User: The target is an archaeal LURP-one-related family protein, possibly one domain of it: MELTKQREFLLQEKLMSFKDKVKVMTPDREELGYFKGKLIKIGNTYRLRDLSDNALLTVHEKVVSMRSTYKFYEGGEEDEDKLIGKLKRKLVSVKPNYWFEAPNETKLFKMKGNIWALKYKIIKDGKEVAEISKKLFKIKGTYGVKINPAVSDDSAMLILGIVVMLHHEKEENR

The starting minibinder is: NEEAERQVDALFDELDRENDRIERAQARVGPGSPADSRLWNRSFDLGDRFSEQLQRVFEAARRAQ

Expert: All structures and binding effects discussed here are computed predictions, not measurements.

User: What does P31K do to the binder?

Expert: P31K is a predicted gain and becomes the reference. The loop proline has no lasting contact with the target, whereas lysine forms a salt bridge with the target's E131, which probably explains the benefit. The binder's N19 also picks up contact with the target's K119.

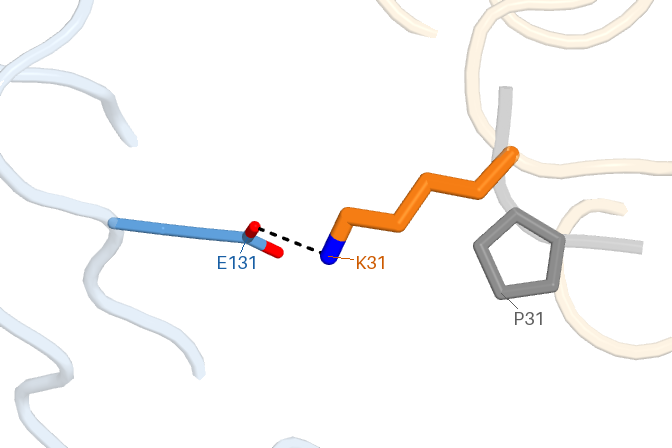
P31K near the target's E131, with the old side chain gray, the new one orange and target residues blue. Throughout, dashed lines are the polar contacts of just the one model drawn; only those that persist from model to model count as bonds in the text.

User: What about F12L+E23L?

Expert: Computed binding goes down sharply, so the reference stays. The binder's F12 lies against the target's W116 and R174, while its E23 meets K119 and K135 and hydrogen bonds to the K135 backbone. Leucine offers neither an aromatic face nor a polar tip, but the mutant cannot be placed reliably, so either change could be responsible.

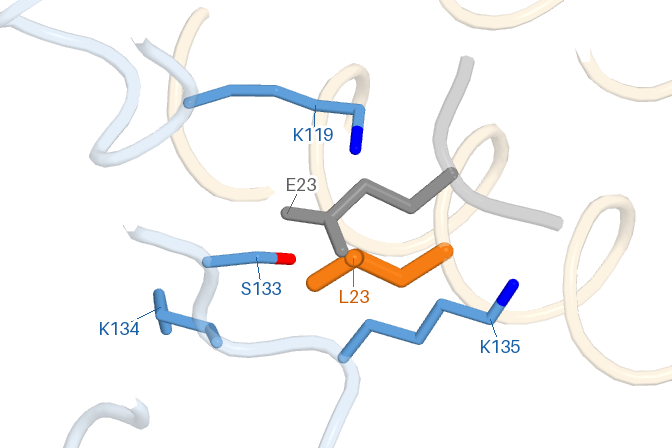
E23L with the target's K119, S133, K134 and K135.

User: How does L15Y+K31P fare?

Expert: It is far less likely to bind, by the model, and is dropped. No dependable complex emerges. Restoring proline gives up the bridge to the target's E131, but the starting design also lacks that bridge. Suspicion therefore falls on tyrosine, which may be too bulky where L15 fits against the target's W116 and A117.

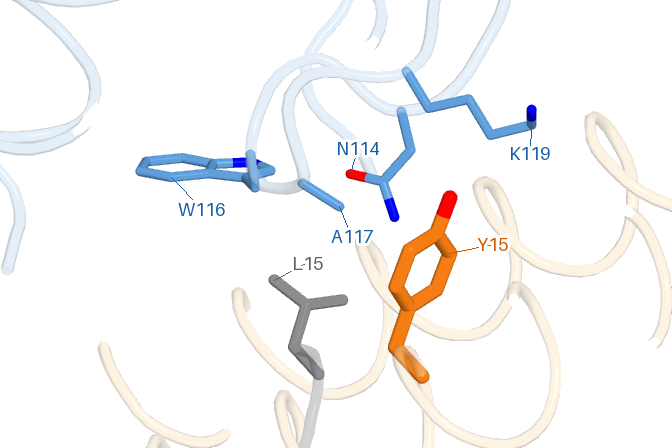
L15Y among the target's N114, W116, A117 and K119.

User: And N19M+E23D?

Expert: This step is a large predicted loss and is not kept. In the reference, N19 touches the target's A117 and K119, and E23 reaches the target's backbone at K135. Methionine replaces a small amide with a longer nonpolar chain, and aspartate shortens the acid. With no trustworthy bound structure, the cause remains open.

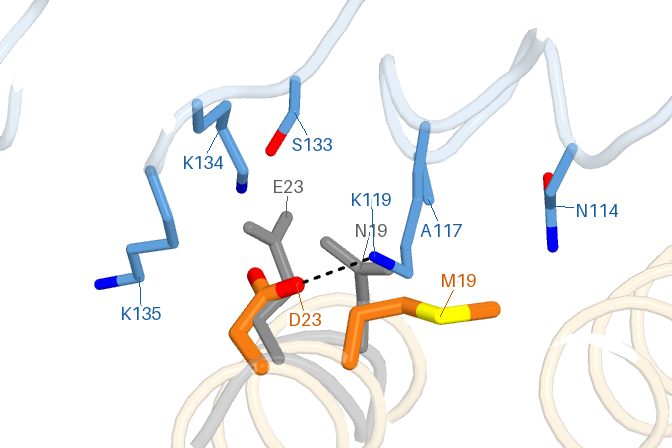
N19M+E23D near the target's A117, K119 and K135.

User: What happens with F44Y+Q55H?

Expert: Computed binding goes up greatly, making this the reference. Both mutations sit on the binder's second helix. F44 touches the target's G113, and tyrosine touches K112 as well, while histidine keeps glutamine's contact with the target's V94. The binder's S51 and E52 also settle against V94, although its N19 leaves the target's K119. The helix may sit more snugly, but neither mutation can take sole credit.

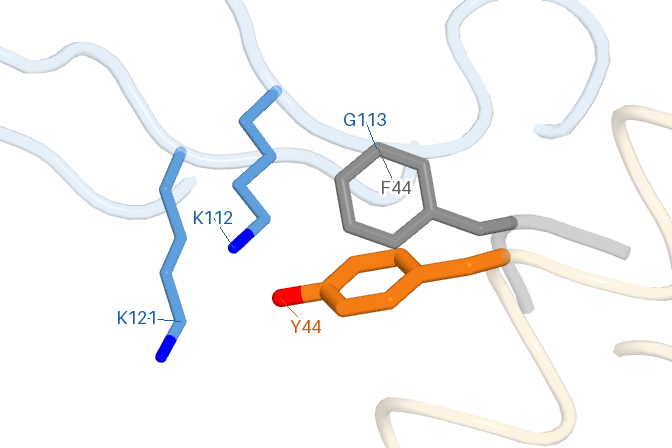
F44Y beside the target's K112, G113 and K121.

User: What does E23D do alone?

Expert: It is predicted to be harmless but no help, so E23 stays. Aspartate keeps the salt bridge to the target's K119 and the contact with K135, but loses glutamate's hydrogen bonds to S133 and the K134 and K135 backbone. Those bonds seem dispensable here, which points toward N19M in the earlier pair, though the reference has since changed.

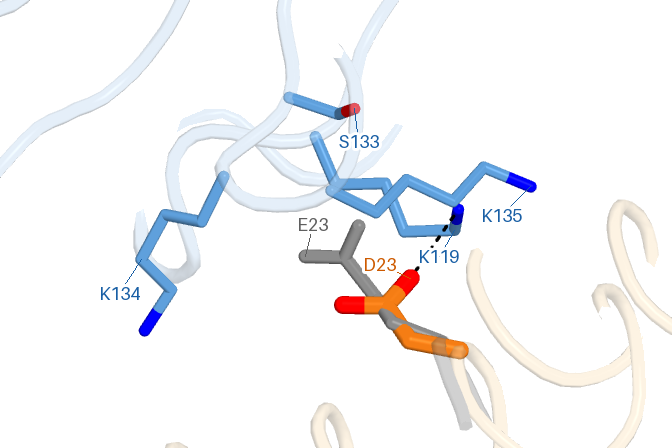
E23D with the target's K119, S133, K134 and K135.

User: How about F12H+L46A?

Expert: The pair is predicted to be very harmful and is discarded. Histidine retains F12's contact with the target's R174 but not with W116, and the binder's D13 loses its salt bridge to R174. Position 46 only grazes the target's N114 as either leucine or alanine, so the contacts do not explain any cost there.

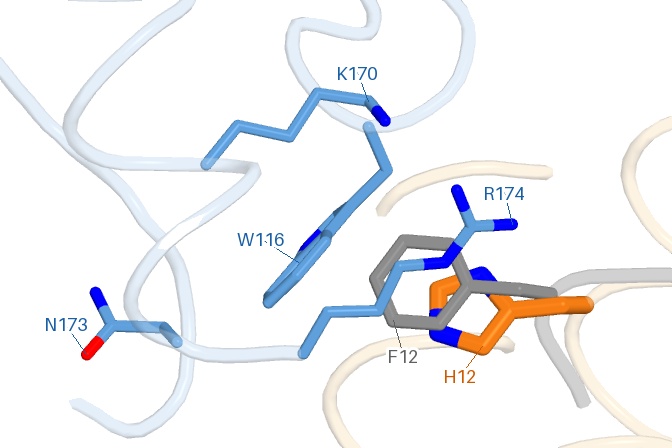
F12H with the target's W116, K170, N173 and R174.

User: What comes of I22V+S51Q?

Expert: A large predicted loss leaves the reference unchanged. The binder's I22 only brushes the target's K119, whereas S51 sits against the target's V94 and K95 and hydrogen bonds to W116. Glutamine might crowd that spot, but the mutant has no reliable placement, and the two mutations are not separated.

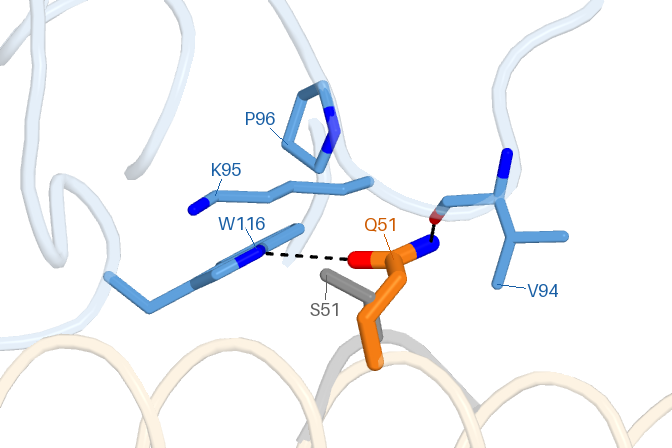
S51Q among the target's V94, K95, P96 and W116.

User: And L15N+F58R?

Expert: This design is more likely to bind, by the model, and takes over as the reference. Asparagine trades leucine's packing against the target's W116 and A117 for a hydrogen bond to N114. Arginine hydrogen bonds to the target's N173 backbone, where F58 has no consistent partner. The binder's D9 and D16 also gain salt bridges to the target's R174 and K170, respectively. These polar links plausibly outweigh losses elsewhere, including the bond from S51 to the target's W116.

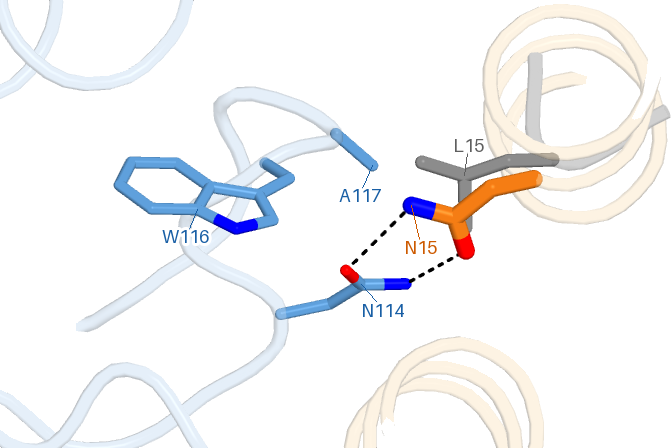
L15N beside the target's N114, W116 and A117.

User: What is the effect of Y44F+L46R?

Expert: Computed binding goes down steeply, and neither mutation is kept. Phenylalanine still touches the target's G113 and adds K112, while arginine, like leucine, hardly reaches N114, so the contacts do not explain the drop. The tyrosine hydroxyl may matter, or L46 may support the binder's own fold, which would also fit the step containing L46A.

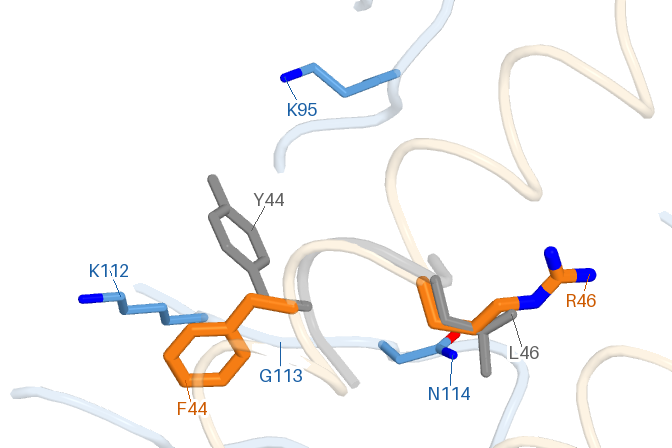
Y44F+L46R near the target's K95, K112, G113 and N114.

User: How does E23D+S51A compare?

Expert: It is a predicted loss, so the reference holds. Aspartate again gives up glutamate's hydrogen bonds, while forming a salt bridge with the target's K119. Alanine preserves serine's contacts with the target's V94 and K95. Since E23D alone is neutral in an earlier reference, the missing serine hydroxyl is the likelier cause, though it makes no hydrogen bond to the target in this one.

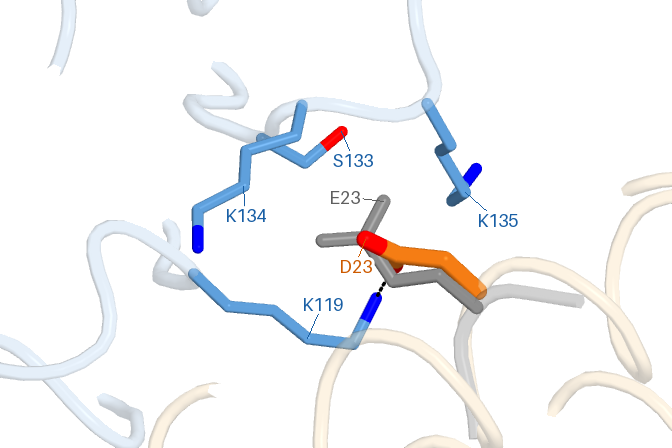
E23D facing the target's K119, S133, K134 and K135.

User: What about E23D+W40E?

Expert: That design is less likely to bind, by the model, and is set aside. D23 behaves as before. The binder's W40 spreads across the target's K119, Y120, K121 and E131, whereas glutamate offers only a salt bridge to K119. A charge pair apparently cannot replace the broad surface of the ring.

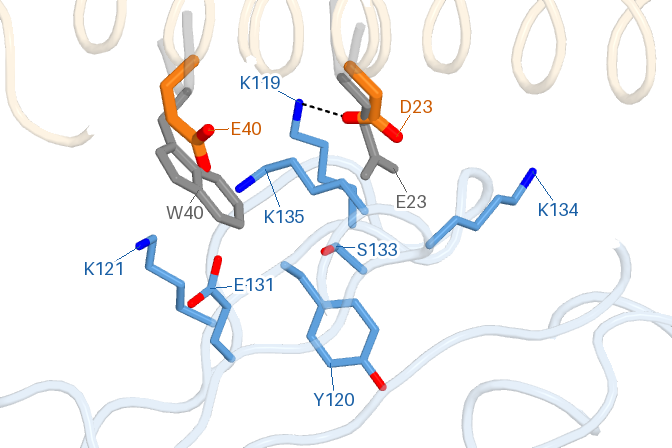
E23D+W40E with target residues including K119, Y120, K121, E131 and K135.

User: What does F12H do by itself?

Expert: F12H is predicted to be harmful, so the reference is unchanged. Here F12 rests against the target's W116, K170, N173 and R174, while histidine reaches only R174. The binder's D16 also loses its bridge to K170. The smaller, more polar ring seems to fill this site less well in these surroundings.

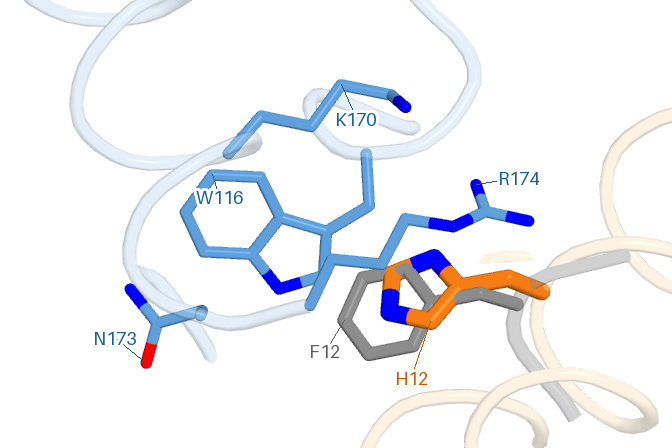
F12H near the target's W116, K170, N173 and R174.

User: And F12H+F50L?

Expert: Together they are predicted to be helpful, and both enter the reference. Leucine keeps F50's contact with the target's W116. H12 now touches W116 too, and both contacts and hydrogen bonds to the target's R174, while the binder's S51 regains its bond to W116. Only F50L differs from the previous step, so it makes the difference when H12 is present, perhaps by letting the helices close around W116.

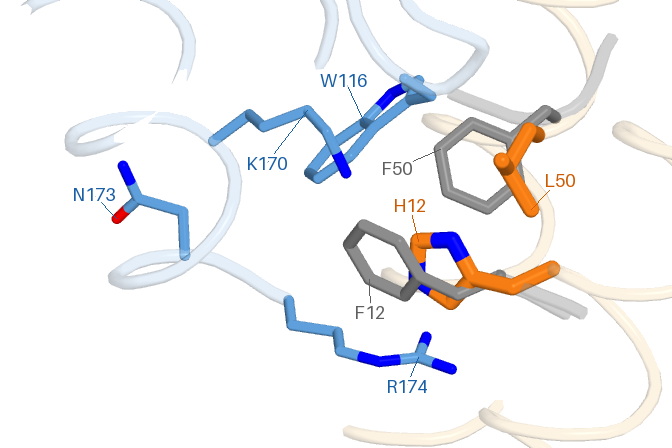
F12H+F50L with the target's W116, K170, N173 and R174.

User: What follows from E23D+L50Y?

Expert: The predicted loss is large, and the pair is dropped. Tyrosine fails to hold leucine's contact with the target's W116. The binder's S51 loses its bond to W116, and its E52 parts from the target's K95. Aspartate swaps a hydrogen bond to the target's S133 for a bridge to K119. Given the earlier tolerance of E23D, a poor fit of the bulky, polar tyrosine is the likelier explanation.

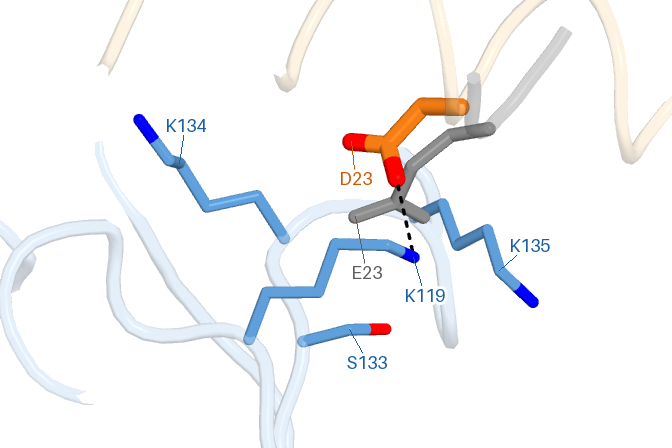
E23D alongside the target's K119, S133, K134 and K135.

User: How does E23D+D48E turn out?

Expert: Computed binding is about unchanged, and the reference stays. D23 makes the same swap, and E48 keeps D48's packing and salt bridge with the target's K95. Flexible lysine partners can probably accommodate either length of acid.

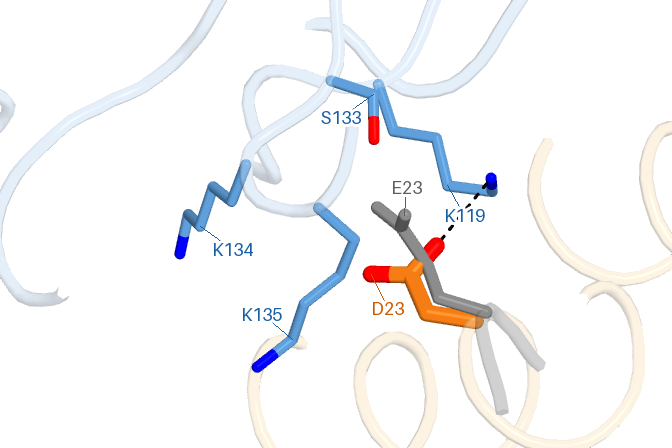
E23D and the target's K119, S133, K134 and K135.

User: Which design is best overall, and what does this target want?

Expert: The best carries F12H+L15N+P31K+F44Y+F50L+Q55H+F58R. It has a confidently modelled interface and is far more likely to bind than the start, by the model: NEEAERQVDALHDENDRENDRIERAQARVGKGSPADSRLWNRSYDLGDRLSEQLHRVREAARRAQ

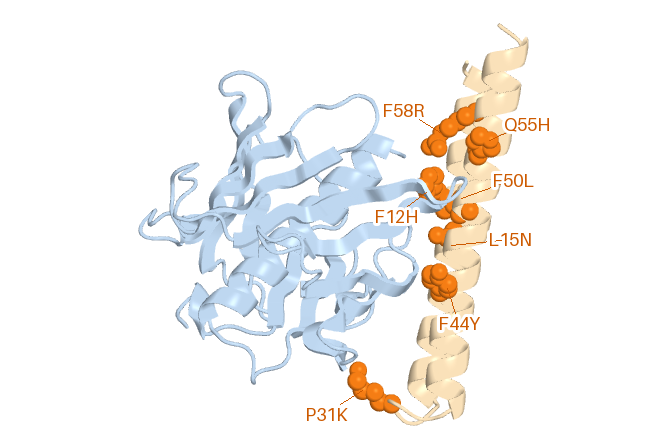
The final complex, with the target pale blue, the binder pale orange and side chains that differ from the start as orange spheres.

The predictions favor a close fit around the target's W116, supplied by the binder's H12, L50, L54 and a small, hydrogen-bonding S51. Histidine at 12 is favored only alongside leucine at 50. They also favor the broad ring of W40 across the target's K119 to K121, and Y44 and H55, introduced together, against the target's G113 and V94.

Around that packing, they favor complementary polar groups: an acid of either length at binder positions 23 and 48 for the target's K119 and K95, lysine at 31 for its E131, and the pair N15 and R58 for hydrogen bonds to its N114 and its backbone at N173 and R174.

They weigh against tyrosine at binder positions 15 or 50, methionine at 19, glutamate at 40, the pair F12L+E23L, and the tested replacements of L46 and S51, although each of these warnings comes from a step with paired mutations.